# Nanobody design against small ribosomal subunit protein uS19

Target sequence: MSRSVSKGPFVDLHLVNKVLSARQNNDKKPIKTWSRRSTILPDFIGLTISVHNGRQHVPVFVTENMVGHKLGEFSHTRTFKGHAGDKKAAGSKR

Starting nanobody, numbered sequentially: DVQLQASGGGSVQAGGSLRLSCVASQNIPSDNIMGWYRQVPGSQRERVALIVGRETEYAGSVEGRFTISRDNAKNSIYLQMNNLKPEDSAVYYCRAAPGGDYWGQGTQVTVSS

Predicted structure:
């Protein structure tokens, strides 16, 4: 069993401050951060956090099921390759 | 709804100490951001201290003099204020955000020279 819970969640406080300011001002603009290691907190739900992946900021819309995960888990370095390899007809109606 | 009750304010001479308490009506998990703010008439509320998990942060004007702490068993946060200055006079508010912004009713701190 990992001992990662002995200290509680890690979060960069400058990110926390940006989140609190955005909520206070009802500011919906994405929040830029390099803090891939920060834990997603309940206060982040409904915000878009643009997380740097080493090359660019990737926008991450935070949902309830992301809480407790690290931001970096959602800021991928790899381009999605889906549609070229999948059956395209199944999902194309609009 | 979460109700927050702030207390512990009062009048004190410069150099003195006060301890503010904020009691929540229900459990607030430690991964929620909680904090203390203050407001002087005619100004916006100023963030004084915050606590989330085991992390704390302070405004520069109070660092080294104020300490925020949490007692999860009592659903409470505290603000220990030492070496108080007349500039610290304000209404102090506690805040919690377990999915929304909840504010206490405020407690007056008055520091006289």
């Amino acid at each position: 069993m990992s001992r990662s819970v002995s200290k509680g969640p890690f979060v960069d406080l400058h990110l926390v401050n940006k989140v609190l300011s955005a909520r206070q001002n009802n500011d919906k603009k994405p929040i830029k951060t390099w803090s891939r290691r920060s834990t997603i907190l309940p206060d982040f739900i409904g915000l878009t956090i643009s997380v740097h992946n080493g090359r660019q900021h990737v926008p991450v819309f935070v949902t309830e099921n992301m809480v407790g995960h690290k931001l970096g888990e959602f800021s991928h370095t790899r381009t999605f390759k889906g549609h070229a390899g999948d059956k395209k007809a199944a999902g194309s109606k609009r | 709804d979460v109700q927050l009750q702030a207390s512990g304010g009062g009048s004190v001479q410069a150099g003195g100490s006060l301890r503010l308490s904020c009691v929540a009506s229900q459990n607030i998990p430690s991964d929620n951001i909680m904090g203390w703010y203050r407001q002087v008439p005619g100004s916006q509320r100023e963030r004084v201290a915050l606590i989330v998990g085991r992390e704390t942060e302070y405004a520069g004007s109070v660092e080294g003099r104020f300490t925020i702490s949490r007692d999860n068993a009592k659903n409470s946060i505290y603000l220990q204020m030492n070496n108080l200055k007349p500039e610290d006079s304000a209404v102090y508010y506690c805040r919690a955000a377990p999915g929304g912004d909840y504010w206490g009713q405020g407690t007056q701190v008055t520091v006289s020279s």

All structures and changes in binding described here were predicted by computation, and none was checked by experiment.

## CDR2 beside target Val11 and Leu13

Round 1 made Thr56His in the binder's CDR2, where threonine only grazed target Leu13. The variant was predicted to bind about as well as the starting design, which remained the running best. Histidine made the same faint contact, suggesting that this position lay too far out for a ring to help.

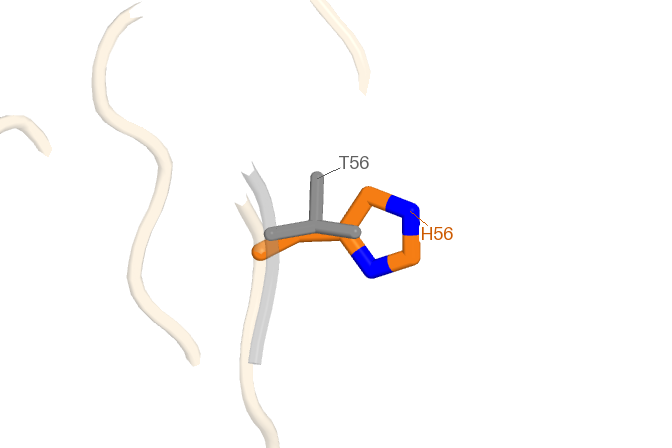
Thr56His, with the old side chain gray and the new one orange; target residues, blue in these close-ups, are too distant to be drawn here. Throughout, dashed lines are the polar contacts of just the one model drawn; the text goes by what most predictions agree on, which may be fewer bonds.

Round 2 tried Val52Lys in CDR2, replacing a valine in light contact with target Val11, Leu13 and Leu41. Predicted binding was far worse, and the mutation was dropped. No reliable binding pose emerged, possibly because a charged amine is costly to bury among hydrophobic side chains.

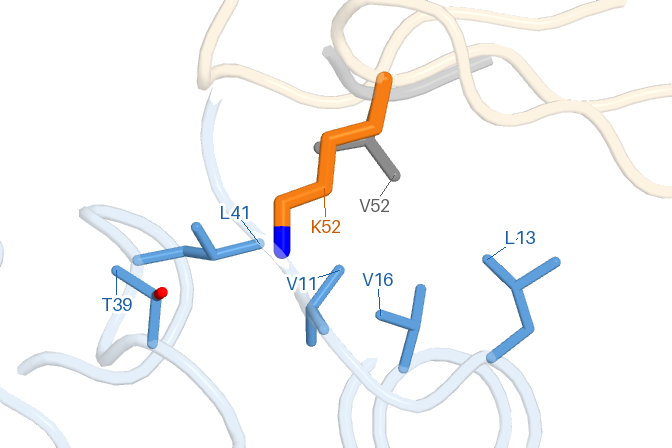
Val52Lys laid onto the earlier design's pose, with target Val11, Leu13, Val16 and Leu41.

In round 3, Glu55Gln changed a CDR2 glutamate that rested against target Leu13. This design was predicted to bind better and became the running best. Glutamine kept that contact, packed against target Val11 and hydrogen-bonded to its backbone. An amide can donate a hydrogen bond where a carboxylate cannot, which probably suited this target loop.

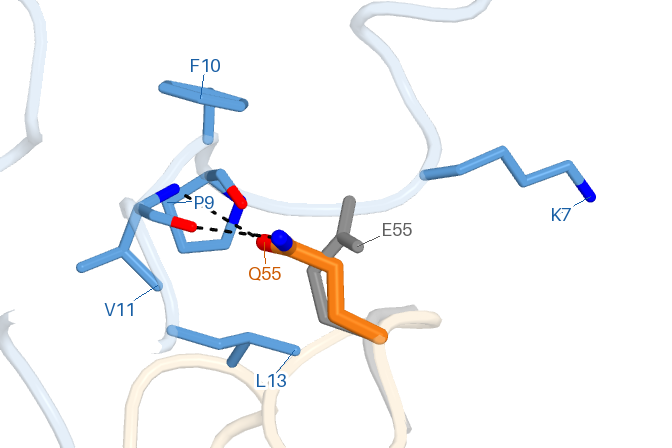
Glu55Gln with target Phe10, Val11 and Leu13.

Round 4 introduced Val52Met, where the valine now lay against target Val11. The variant was predicted to bind far worse than the running best and was discarded. It could not be placed reliably on the target. Methionine is uncharged, so hydrophobicity alone seemed insufficient here, and its long, flexible shape may have fitted poorly.

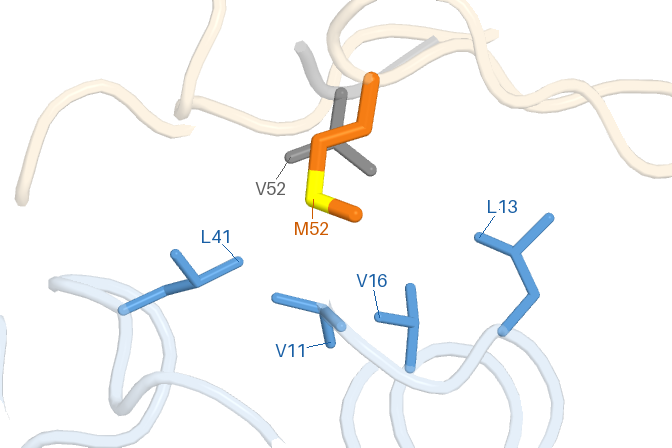
Val52Met with target Val11, Leu13, Val16 and Leu41.

## The CDRs around target Pro42 and the N-terminal loop

Round 5 made Asn32His in CDR1, where asparagine just reached target Pro42. Binding was predicted to be worse, so asparagine stayed. Histidine packed more closely on Pro42 and binder Gln55 reached target Phe10, but binder Arg54 left target Lys7, and binder Arg95 lost its salt bridge to target Asp43. These losses may have outweighed the gains, even though Arg95 also escaped the like charge of target Arg23.

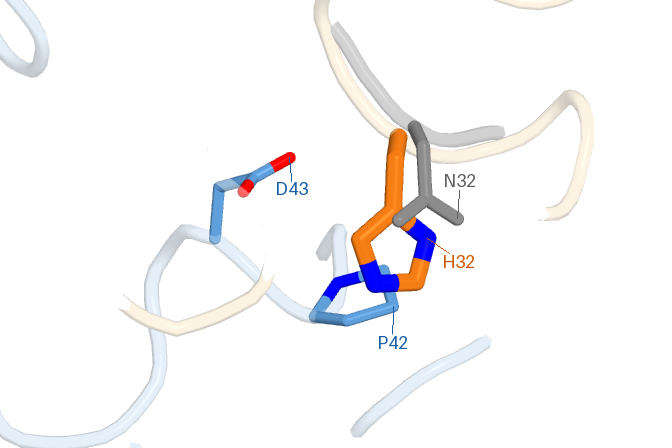
Asn32His with target Pro42 and Asp43.

Round 6 combined Ser30Gly in CDR1 with Val52Tyr. The serine had brushed target Gly8 and Pro9, and the valine had packed against target Val11. The pair was predicted to bind better, and both mutations joined the running best.

Gly30 had no lasting contact, while Tyr52 spread across target Val11, Leu13 and Val16. The binder shifted: its Pro29 replaced its Asp31 against target Pro42, its Arg54 met target Gly8, and its Gln55 packed against target Phe10 instead of Val11 and Leu13. A broad, rigid ring plausibly covered the hydrophobic patch well, but neither mutation was tested alone.

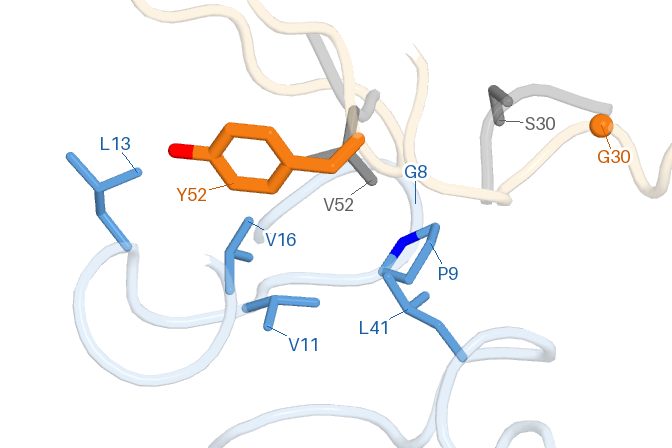
Ser30Gly and Val52Tyr with target Gly8, Pro9, Val11, Leu13 and Val16.

Round 7 paired Gln55Ile with Gly99Gln in CDR3. Gln55 had touched target Phe10 and bonded to the backbone of target Val11, while Gly99 had skimmed target Arg23. The design was predicted to bind worse and was set aside. Ile55 packed against target Val5 and Phe10, and Gln99 only grazed target Arg23 and Ile45. Losing the backbone hydrogen bond was a plausible cause, although the two effects could not be separated.

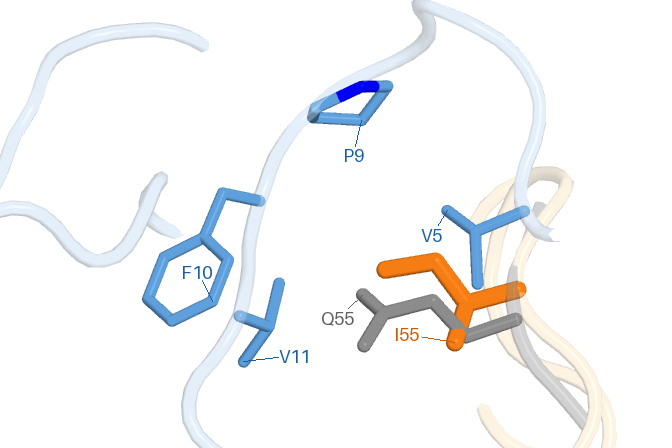
Gln55Ile with target Val5, Pro9, Phe10 and Val11.

Round 8 made Tyr52Val and Gln55Phe, replacing both the ring over target Val11, Leu13 and Val16 and the amide beside target Phe10 and Val11. Far worse binding was predicted, and neither mutation was kept. There was no dependable pose to inspect. Removing the tyrosine's packing and the glutamine's hydrogen bond together may have left CDR2 poorly anchored.

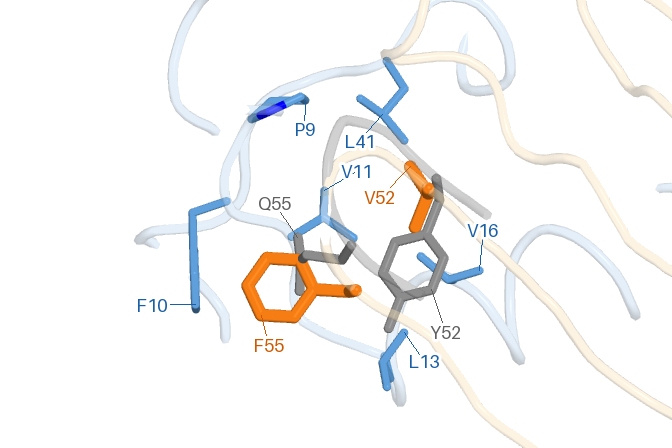
Tyr52Val and Gln55Phe with target Phe10, Val11, Leu13 and Val16.

## CDR3 near target Arg23, with the neighbouring CDRs

In round 9, Gly100Asp replaced a CDR3 glycine that lightly touched target Arg23. The variant was predicted to bind far worse, so glycine stayed. Despite the nearby positive charge, aspartate found no stable partner. The pose moved, separating binder Pro29 from target Pro42 and costing binder Arg95 its packing and backbone hydrogen bond with target Leu20. The loop may have needed glycine's flexibility or small size.

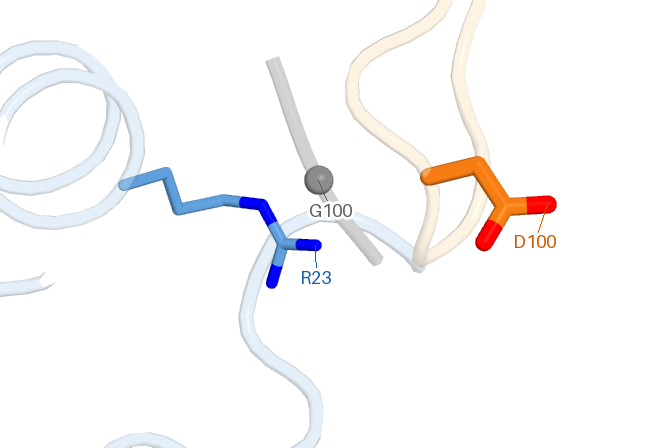
Gly100Asp with target Arg23.

Round 10 tested Asp101Gln in CDR3, where aspartate lay against target Arg23 and Gln24. Predicted binding was worse, and the running best stood. Glutamine made only glancing contact with target Arg23 and Asn26, although binder Asn32 gained contact with target Asp43. The shorter, negative side chain probably sat more comfortably beside the arginine.

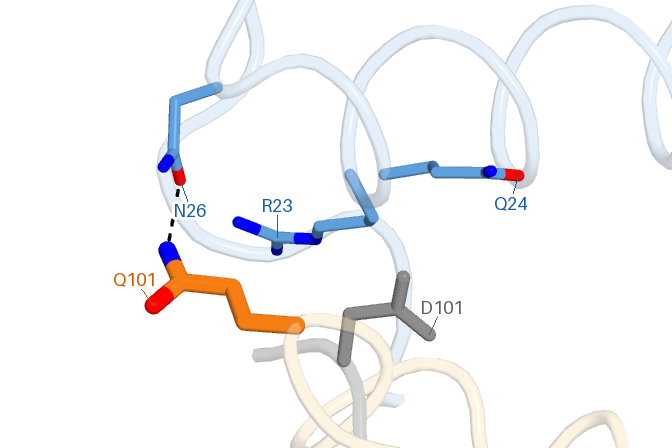
Asp101Gln with target Arg23, Gln24 and Asn26.

Round 11 combined Tyr52Ile with Ala97Asp in CDR3. The tyrosine had covered target Val11, Leu13 and Val16, and the alanine had rested on target Arg23. This pair was predicted to bind far worse and was dropped. No trustworthy pose was found. Isoleucine may have covered too little of the patch, or aspartate may have been hard to bury, but neither could be singled out.

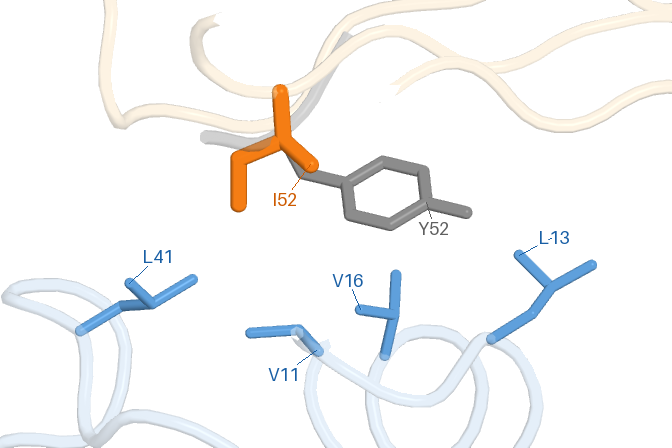
Tyr52Ile with target Val11, Leu13, Val16 and Leu41.

Round 12 introduced Pro29Lys in CDR1 together with Gly99Lys. Proline had packed against target Pro42, and glycine had just reached target Arg23. Predicted binding was essentially unchanged, so neither was adopted. Lys29 kept the Pro42 contact and Lys99 met target Ile45, while binder Asp31 left target Pro9. The gain and loss may have cancelled.

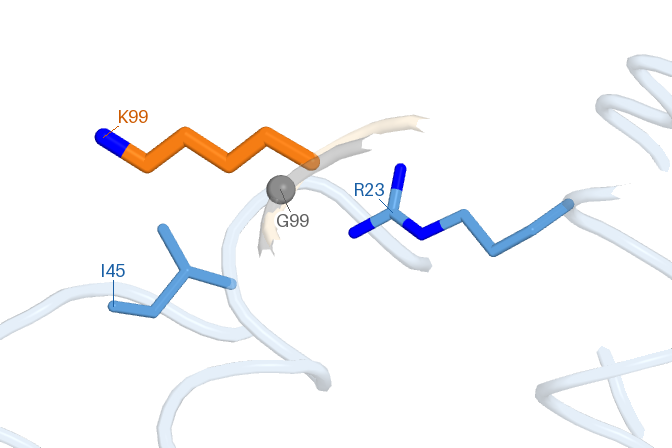
Gly99Lys with target Arg23 and Ile45.

In round 13, Gly99Tyr accompanied Asp101Gln, replacing the glycine at the edge of target Arg23 and the aspartate against target Arg23 and Gln24. The variant was predicted to bind worse and was not kept. Tyr99 made no persistent contact, and Gln101 only brushed target Arg23, Gln24 and Asn26. CDR1 gained contacts with target Pro42 and Asp43, but binder Arg95 stopped packing against target Leu20. Given round 10, Asp101Gln could have explained the result by itself.

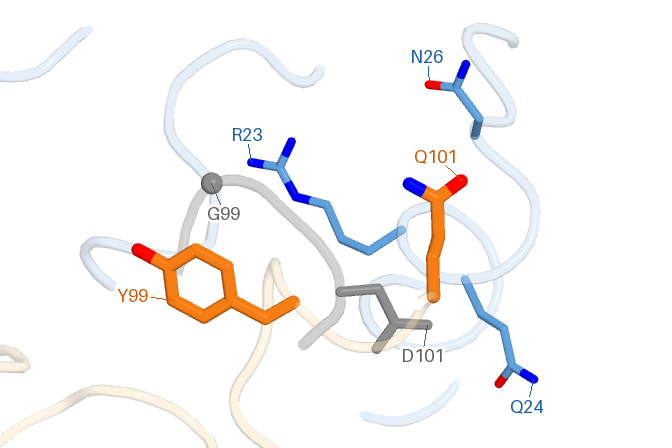
Gly99Tyr and Asp101Gln, with the old binder laid onto the new pose, beside target Arg23, Gln24 and Asn26.

Round 14 made Ala97Ile at the alanine that touched target Arg23. Better binding was predicted, and this became the running best. Isoleucine packed against target Leu20, Arg23 and Asp43, with a backbone hydrogen bond to Arg23, while binder Arg95 gave up its packing on Leu20. The larger branched side chain probably filled space between these helical residues that alanine had left open.

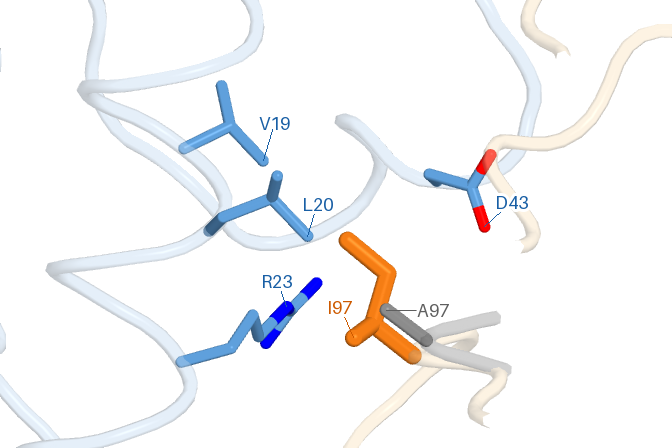
Ala97Ile with target Val19, Leu20, Arg23 and Asp43.

## CDR2 and CDR1 from target Leu20 to the N-terminal loop

Round 15 tried Leu50Phe in CDR2, where leucine sat against target Leu20. The design was predicted to bind far worse, so leucine stayed. Phenylalanine touched the same residue, and the contacts did not explain the large drop.

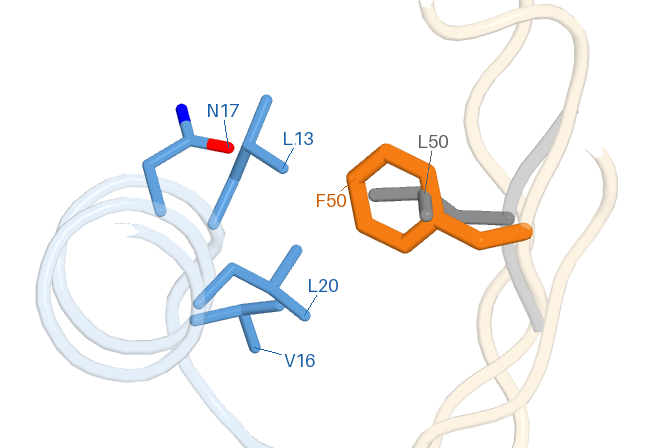
Leu50Phe with target Leu13, Val16, Asn17 and Leu20.

In round 16, Arg54Glu reversed the charge of a CDR2 residue that packed against target Gly8 and Phe10 and hydrogen-bonded to the Gly8 backbone. The variant was predicted to bind about equally well and was not carried forward. Glutamate lay against target Ser6 instead, and binder Asn32 gained a hydrogen bond to target Asp43. The arginine's contacts seemed either minor or replaceable.

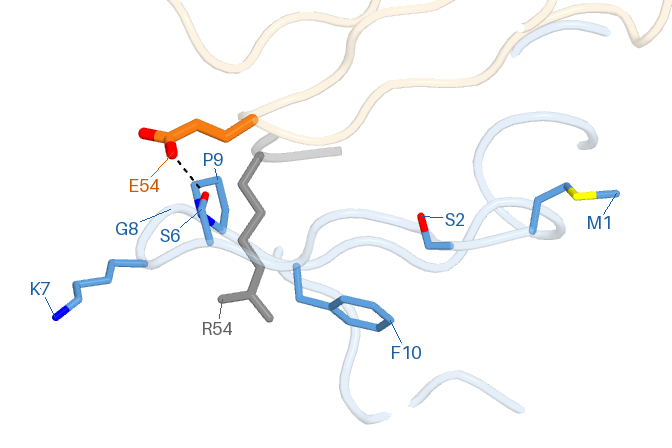
Arg54Glu with target Ser6, Lys7, Gly8 and Phe10.

Round 17 made Gln55Tyr, replacing the glutamine that touched target Phe10 and bonded to the backbone of target Val11. Binding was predicted to be far worse, and glutamine was retained. Tyrosine packed against target Pro9 and Phe10, and binder Arg95 again packed against target Leu20, but the Val11 hydrogen bond was gone. As with isoleucine in round 7, extra packing apparently could not replace it.

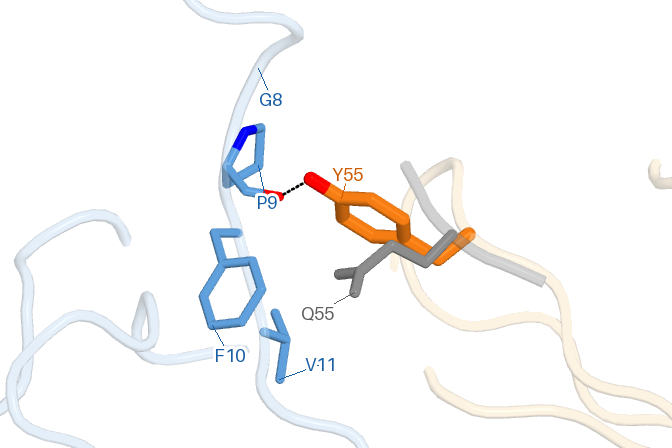
Gln55Tyr with target Gly8, Pro9, Phe10 and Val11.

Round 18 tested Asp31Tyr in CDR1, where aspartate rested on target Pro9. Predicted binding stayed about the same, leaving the running best in place. Tyrosine touched target Gly8 and Pro9, and binder Arg54 reached target Lys7. Added contact along this stretch of loop appeared to be worth little.

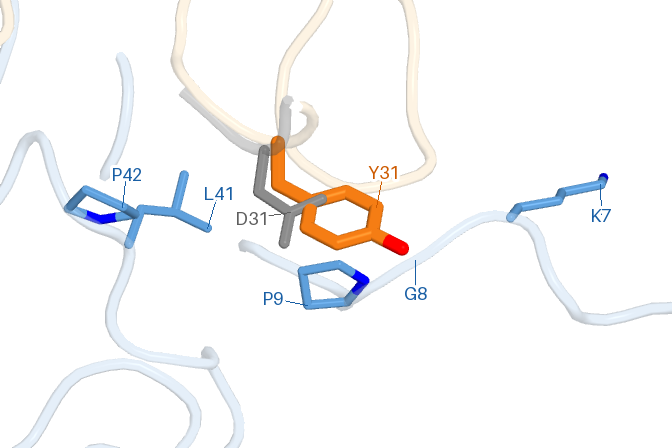
Asp31Tyr with target Lys7, Gly8 and Pro9.

## The whole interface

The overall best design came from round 14 and carried Ser30Gly, Val52Tyr, Glu55Gln and Ala97Ile. It was predicted to bind far better than the starting nanobody, in a confidently modelled pose.

Final sequence: DVQLQASGGGSVQAGGSLRLSCVASQNIPGDNIMGWYRQVPGSQRERVALIYGRQTEYAGSVEGRFTISRDNAKNSIYLQMNNLKPEDSAVYYCRAIPGGDYWGQGTQVTVSS

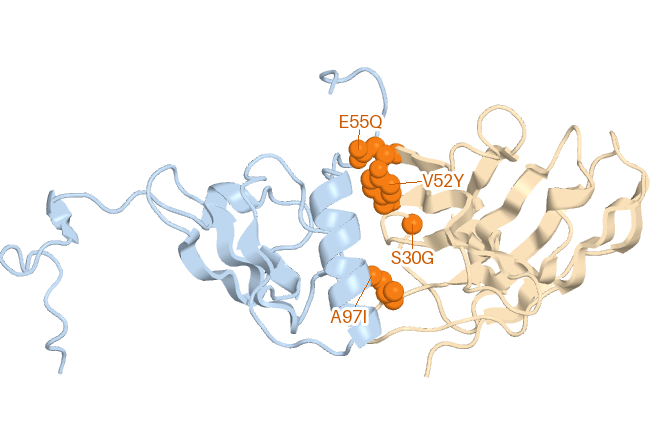
The final complex, with the target pale blue, the binder pale orange and side chains that differ from the start as orange spheres.

The predictions favored hydrophobic cover for target Val11, Leu13, Val16 and Leu20, supplied by binder Ile33, Leu50, Tyr52 and Ile97. Shape appeared to matter: leucine was preferred to phenylalanine at 50, and isoleucine to alanine at 97. Tyrosine at 52 was favored only as part of a pair with Gly30, and Ile33 was never varied. Around this core, the predictions favored glutamine at binder position 55 to bond with the target backbone, and glycine at 100 and aspartate at 101 beside target Arg23.

On the binder, the predictions argued against lysine or methionine at 52, an aromatic ring at 55, histidine at 32, aspartate at 100 and glutamine at 101. The single mutations tried at 31, 54 and 56, like the paired lysines at 29 and 99, made little predicted difference.